Biochemist: The target is a bacterial DNA polymerase beta-like N-terminal domain-containing protein, possibly just one domain of it: MKNSEIAKVFQDIADLLELKGENLFKIRAYQKAARSIEYLPVEVEQLLAENRLKEVPGVGEAITKKLTELLTTGHLDYYEKLKAEFPERKL

The starting binder is a nanobody, numbered sequentially along its chain: QVQLVESGGGLVQAGGSLRLSCAASGFSISNYLMAWYRQAPGKQRELVAAIASDGETDYADFVKGRFTISRGNAKNTVYLQMNSLSVEDTAVYYCATFSMDDAADGPDYWGQGTQVTVSS

Computed backbone of the complex, before any changes:
């Protein structure tokens, strides 16, 4: 999975959380992670394989778990559940 | 053994004020994101206010300057000062914490809630 595709998933999460009226600090956490991933000079999958995801700015324990799920399964349950709350939203 | 215990709810006349308290045990509130949520009958739980570990605050749009979130680190307690209450503020108010310094997860822990009832 390319870094730009991963970054879009996390930016979409931030956008959906904003529509939902979630707290600003949670929204900012996903926005920061998306921006950091977009500008990474190395593939996120390489950092996962080296157990170095937490070296990425904005990637803490929660986002490490989500990245691991997304990259190992091709699916992020949190993202799919959020999208289901807004069935008319187009990307 | 994280516990959050809300208090200060009750019956109040429209235009009145209440101060809610959330006593925390098992962790230090100064290192975590703390929040108040509320749930009216038949509605989803919604954010009221949040306070980050550095003291920055966030408020839902419906608060409109009427409520203030704060924390007393010496008492390990989070407060919600609620002024100019209206009937639309009637709900169960919940204290919540994000148990990690990373706001992307949670809330992980919830209190039992305290009822606020605003009569006209």
């Amino acid at each position: 999975m390319k870094n730009s595709e991963i970054a879009k998933v996390f930016q979409d999460i931030a956008d959906l959380l904003e529509l939902k009226g979630e707290n600003l600090f949670k929204i900012r956490a996903y926005q920061k992670a998306a921006r950091s991933i977009e500008y990474l000079p190395v593939e996120v999958e390489q950092l996962l394989a080296e157990n170095r995801l937490k070296e990425v700015p904005g990637v803490g324990e929660a986002i490490t778990k989500k990245l691991t799920e997304l990259l190992t399964t091709g699916h992020l349950d949190y993202y799919e559940k959020l999208k289901a709350e807004f069935p008319e939203r187009k990307l | 053994q994280v516990q959050l215990v809300e208090s200060g709810g009750g019956l109040v006349q429209a235009g009145g004020s209440l101060r809610l308290s959330c006593a925390a045990s098992g962790f230090s509130i100064s290192n975590y994101l703390m929040a108040w949520y509320r749930q009216a009958p038949g509605k989803q739980r919604e954010l009221v206010a949040a306070i980050a570990s550095d003291g920055e605050t966030d408020y839902a749009d419906f608060v409109k300057g009427r409520f203030t979130i704060s924390r007393g680190n010496a008492k390990n307690t989070v407060y919600l000062q609620m002024n100019s209450l209206s009937v639309e503020d009637t709900a169960v108010y919940y204290c919540a914490t994000f148990s990690m310094d990373d706001a992307a997860d949670g809330p992980d822990y919830w209190g039992q809630g305290t009822q606020v009832t605003v009569s006209s």

How does it sit?

Structural biologist: The structures and outcomes here are all computed predictions, with nothing measured in a lab. Binder L33 in CDR1 and A50, A52, E56 and D58 in CDR2 gather around target F25, joined by A103 from CDR3. Binder E56 also pairs with target R28, while framework Y37 hydrogen-bonds to target E22 and framework L47 rests against target N23. Other CDR3 residues reach target K26, Y30, A62 and I63.

Biochemist: Does the binder attach better after A104I?

Structural biologist: No, it is predicted to attach less well. In CDR3, A104 nestles against target Y30 and I63, with its backbone hydrogen-bonded to Y30. The isoleucine candidate has no reliable placement, so it is only an inference that a branched side chain crowds this spot.

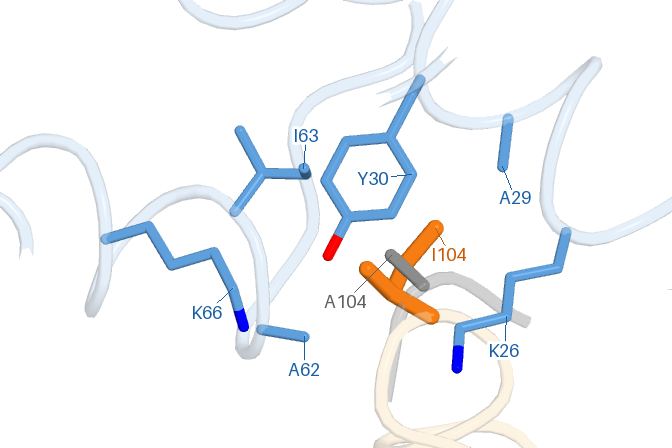
Binder A104I, with the old side chain gray, the new one orange, and target residues including Y30 and I63 blue. Throughout, dashed lines are the polar contacts of just the one model drawn; only those that persist from model to model count as bonds in the text.

Biochemist: Would E56L outcompete the starting design?

Structural biologist: No, it would be expected to lose. Binder E56 lies against target F25 and forms a salt bridge with target R28. Leucine is hydrophobic enough for the ring but cannot pair with arginine, which may explain the loss, though the new pose is uncertain.

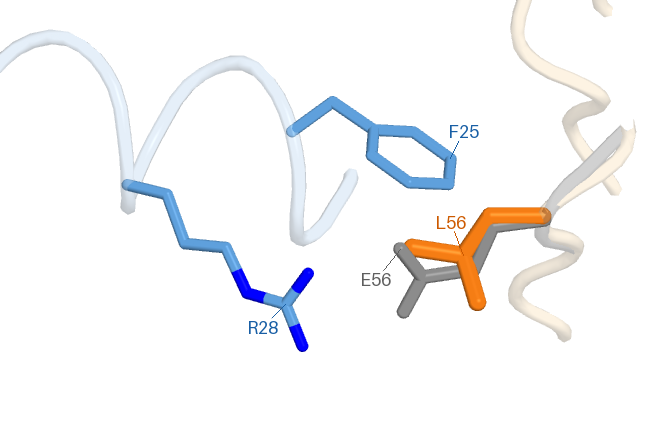
Binder E56L laid onto the earlier design's pose, beside target F25 and R28.

Biochemist: Does D58P improve, impair or maintain binding?

Structural biologist: It greatly impairs predicted binding. Binder D58 hydrogen-bonds to the backbone of target L24 and touches both L24 and F25. No dependable pose emerges with proline, which cannot make that side-chain bond and may also distort the CDR2 backbone.

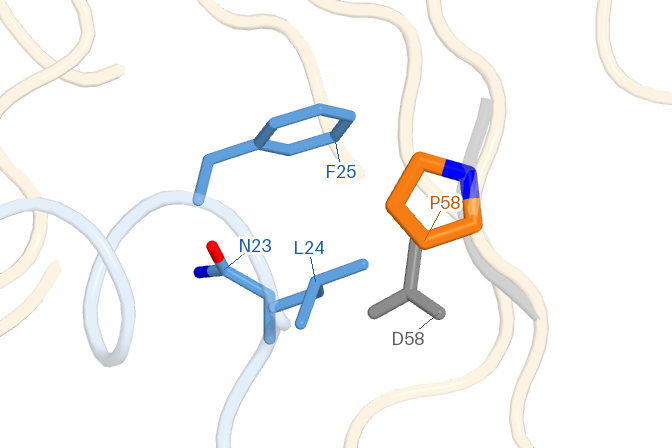
Binder D58P laid onto the earlier design's pose, with target N23, L24 and F25.

Biochemist: What happens to affinity with A104K?

Structural biologist: Predicted affinity falls sharply, and the binder cannot be placed with confidence. Lysine brings length and charge to where alanine meets target Y30 and I63. As with isoleucine, size is a plausible problem, and burying a charge could add to it.

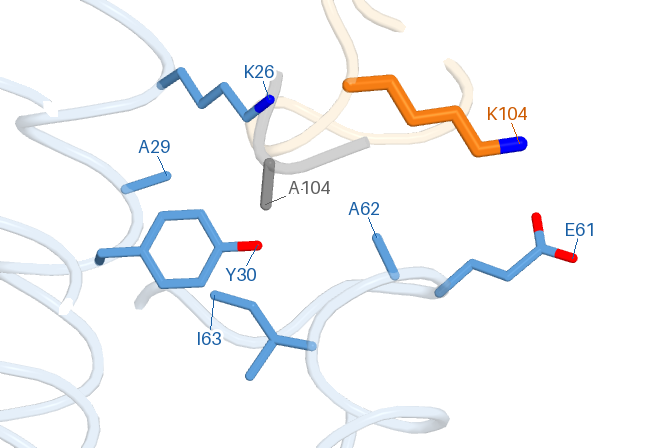
Binder A104K among target residues including K26, Y30 and I63.

Biochemist: Suppose A103L were present. Would this be a poorer binder?

Structural biologist: No, a far better one by prediction, and it becomes the current lead. This CDR3 position touches target F25 both before and after, but leucine offers more hydrophobic surface and probably covers the ring more fully. Binder Y37 also gains a hydrogen bond to target N23.

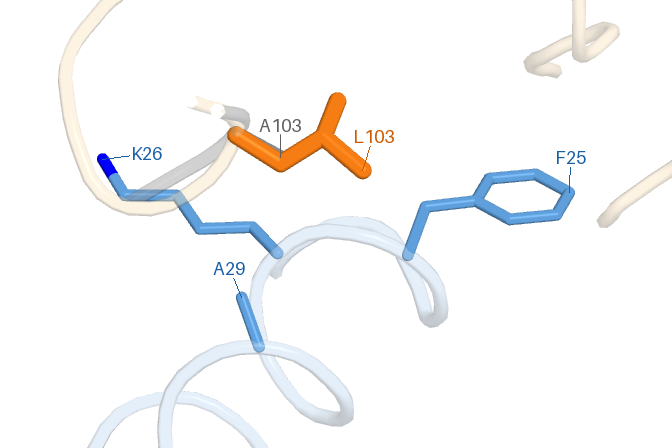
Binder A103L with target F25, K26 and A29.

Biochemist: D108K on that lead: keep or toss?

Structural biologist: Either, since modelled binding is about the same. Neither aspartate nor lysine makes a lasting target contact from this CDR3 position, which may be why reversing the charge matters so little. The current lead retains D108.

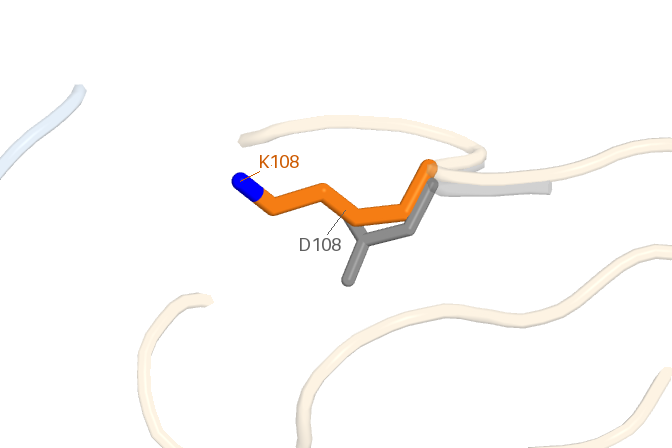
Binder D108K, with no target residue close enough to draw.

Biochemist: Does the binder attach better with D102W?

Structural biologist: No, it is predicted to attach far less well. In CDR3, D102 sits against target A62 and hydrogen-bonds to its backbone, despite the like charge of target E61 nearby. Tryptophan removes that repulsion but leaves the pose unresolved, perhaps because its large ring cannot reproduce the short polar contact.

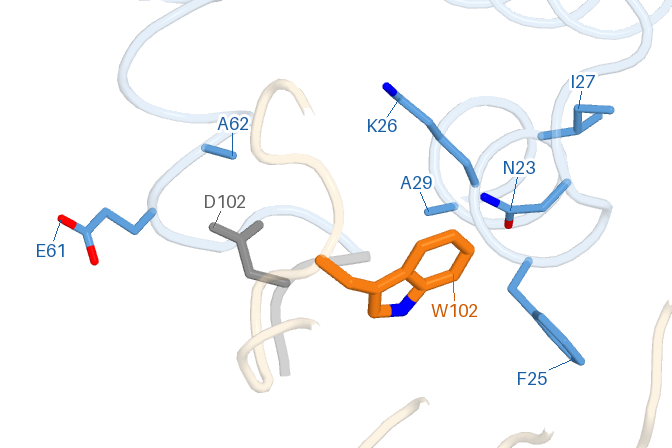
Binder D102W with target residues including F25, K26, E61 and A62.

Biochemist: Would a candidate with both L33W and F98A outcompete the current lead?

Structural biologist: No, it would be expected to lose badly. In CDR1, W33 keeps leucine's contact with target F25 and adds target N23. In CDR3, F98 grazes target N23 and K26, whereas A98 makes no consistent contact. The tryptophan might crowd the interface, or the alanine might leave CDR3 unsupported, but their effects cannot be separated.

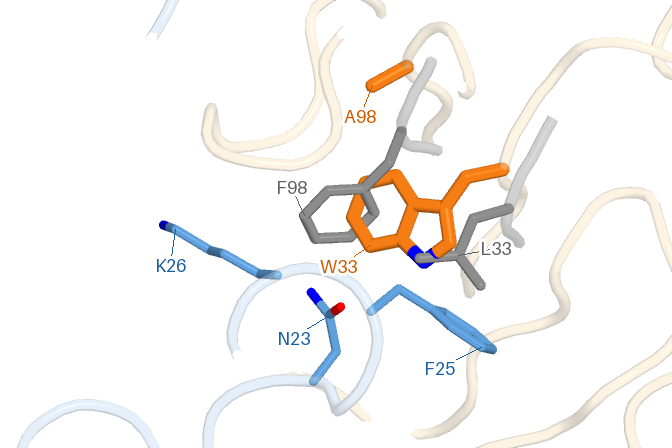
Binder L33W and F98A with target N23, F25 and K26.

Biochemist: What is your estimate for D102N: improved, impaired or maintained?

Structural biologist: Binding is predicted to be maintained. Asparagine has nearly the shape of aspartate and preserves both the packing against target A62 and the bond to its backbone. The like-charge pairing with target E61 disappears and binder D105 gains a salt bridge to target K66, yet there is no clear net benefit. D102 stays.

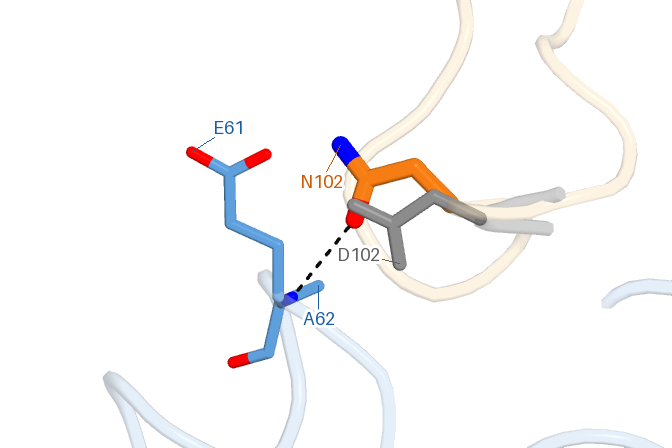
Binder D102N beside target E61 and A62.

Biochemist: What happens to affinity when E56Q and A104W come together?

Structural biologist: Computed affinity drops steeply, with no trustworthy pose. Glutamine lacks the charge that binder E56 offers target R28, and tryptophan may be too large for alanine's place against target Y30 and I63. Either substitution, or both, could be responsible.

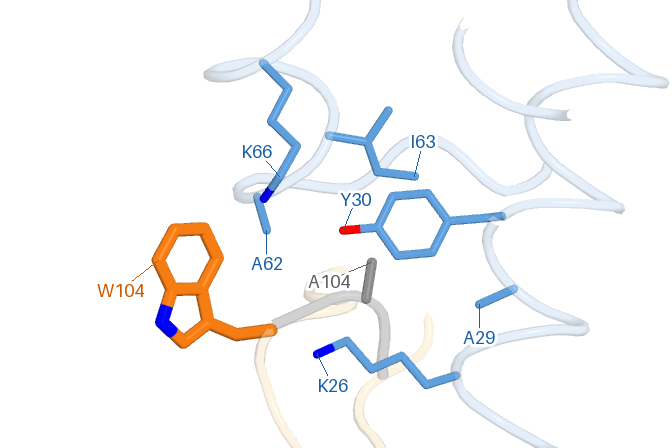
Binder A104W with target residues including Y30, A62 and I63.

Biochemist: Would D102P make it a poorer binder?

Structural biologist: Yes, a much poorer one in the prediction. Proline has no side-chain group to replace aspartate's hydrogen bond to target A62, and it restricts the loop's backbone. Both are possible causes, since this candidate's position on the target is unclear.

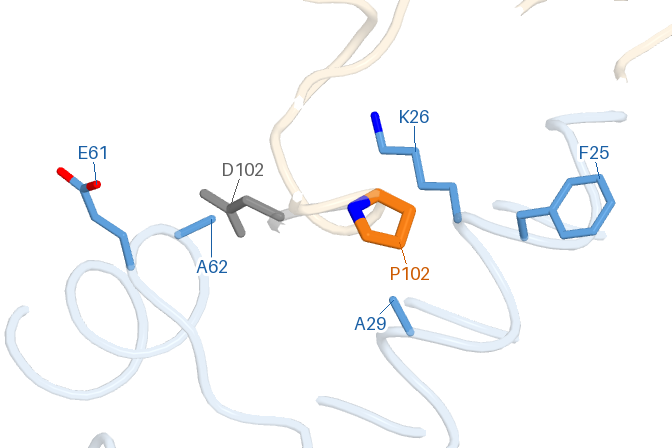
Binder D102P laid onto the earlier design's pose, near target residues including E61 and A62.

Biochemist: Keep or toss D105Y?

Structural biologist: Toss, as predicted binding worsens greatly. Binder D105 in CDR3 leans on target A62, and the tyrosine candidate finds no convincing pose. An aromatic ring may need more room than this part of the loop allows.

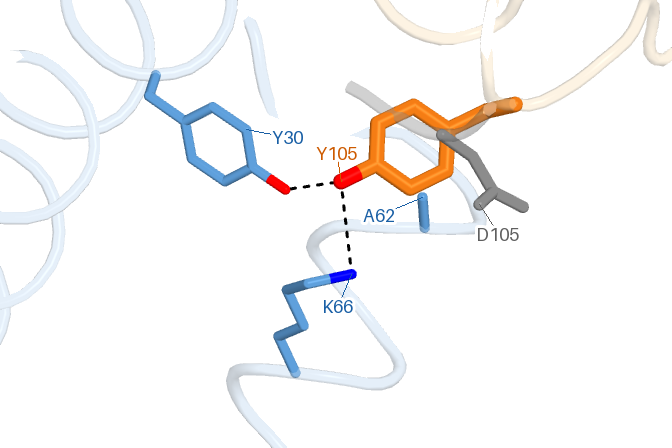
Binder D105Y with target Y30, A62 and K66.

Biochemist: With S99D and G106E together, does the binder attach better?

Structural biologist: Yes, it is predicted to, and both CDR3 substitutions join A103L in the current lead. Binder G106 meets target K26 through a backbone hydrogen bond, whereas E106 forms a salt bridge with it. Binder position 99 has no persistent target contact either way. The charge pair is an appealing explanation, but D99 could contribute indirectly.

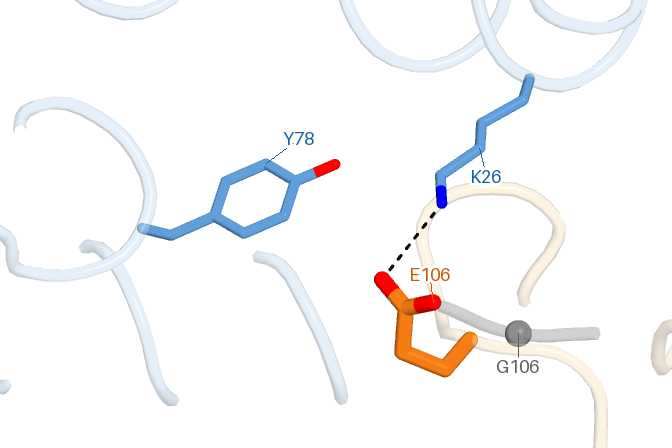
Binder G106E with target K26 and Y78.

Biochemist: Would D102H outcompete that lead?

Structural biologist: No, it is expected to lose by a wide margin. In the current lead, D102 lies against target E61 and A62 and still bonds to the A62 backbone. Histidine only brushes E61. Binder D105 gains a backbone hydrogen bond to target K26, apparently too little to compensate.

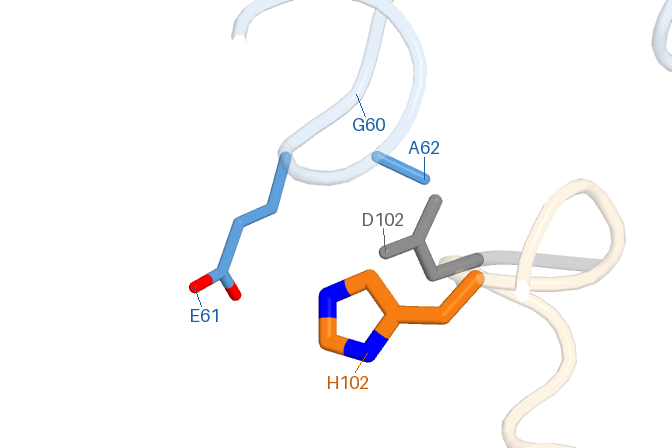
Binder D102H beside target G60, E61 and A62.

Biochemist: Is E106L likely to improve, impair or maintain binding?

Structural biologist: It severely impairs modelled binding. The salt bridge to target K26 gives way to glancing contacts with target E22 and K26, although binder D105 picks up a salt bridge to target K66. Since D99 is unchanged, this suggests that glutamate's charge is useful at 106, without settling what D99 adds.

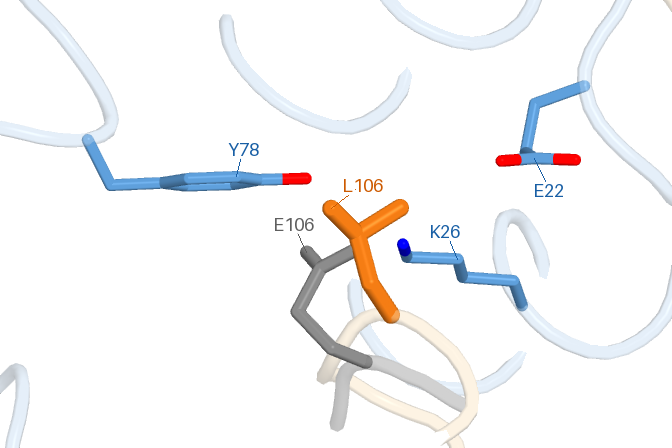
Binder E106L with target E22, K26 and Y78.

Biochemist: How does affinity respond to D102T?

Structural biologist: Predicted affinity falls a long way. Threonine merely skims target E61 and A62, without the backbone bond. Binder L103 also loses target F25, and binder E106 loses its salt bridge to target K26. New contacts, from binder D58 to target F25 and from binder D105 to target K26 and K66, do not make up for this. Being small and polar seems insufficient at 102.

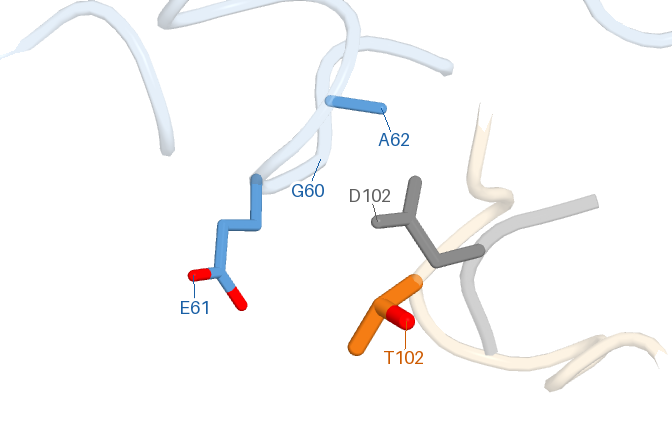
Binder D102T beside target G60, E61 and A62.

Biochemist: Suppose the binder carried D105A. Would it be poorer?

Structural biologist: No, it is predicted to be better, and it becomes the current lead. Aspartate rests against target A62, while alanine only lightly touches target K26 and A62, and binder D102 again comes near the like charge of target E61. Those contacts do not explain the gain. A small neutral residue might ease crowding or repulsion within this acidic loop.

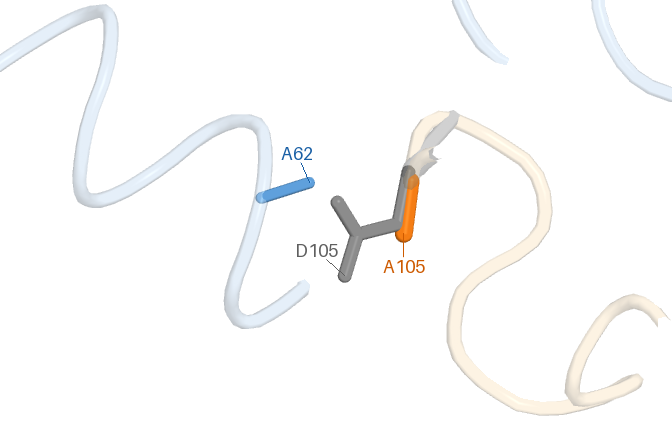
Binder D105A beside target A62.

Biochemist: Which design comes out best overall?

Structural biologist: The one carrying S99D, A103L, D105A and G106E. It is predicted to bind far better than the start, with a confidently modelled interface. Its sequence is: QVQLVESGGGLVQAGGSLRLSCAASGFSISNYLMAWYRQAPGKQRELVAAIASDGETDYADFVKGRFTISRGNAKNTVYLQMNSLSVEDTAVYYCATFDMDDLAAEPDYWGQGTQVTVSS

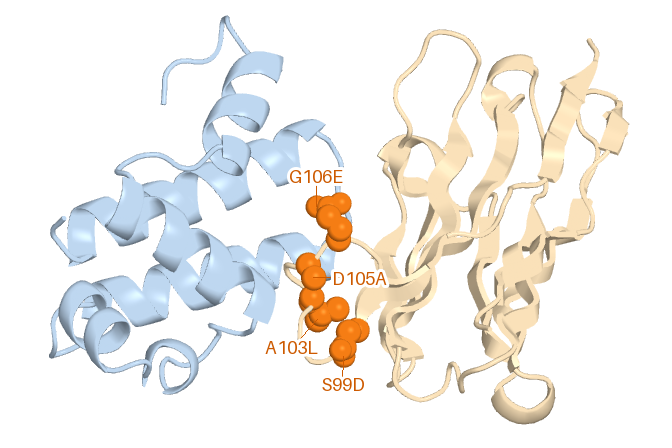
The whole final complex, with the target pale blue, the binder pale orange and the side chains that differ from the start as orange spheres.

Biochemist: So what does this target want from a binder?

Structural biologist: The predictions favor a hydrophobic surround for target F25, formed by binder L33, A50 and A52, with leucine preferred to alanine at 103. Around it, they favor matched polar partners: binder E56 for target R28, binder E106 for target K26, and binder D58 for the backbone of target L24. Framework Y37 and L47 hold the target's E22 and N23 loop, though no candidate varies them.

In CDR3, they favor aspartate or asparagine at 102 to reach the backbone of target A62, alanine at 104 against target Y30 and I63, and a small side chain at 105. They argue against bulk at 104 or 105, leucine in place of either salt-bridging glutamate, proline at 58 or 102, and even polar replacements at 102 that lose the bond to A62.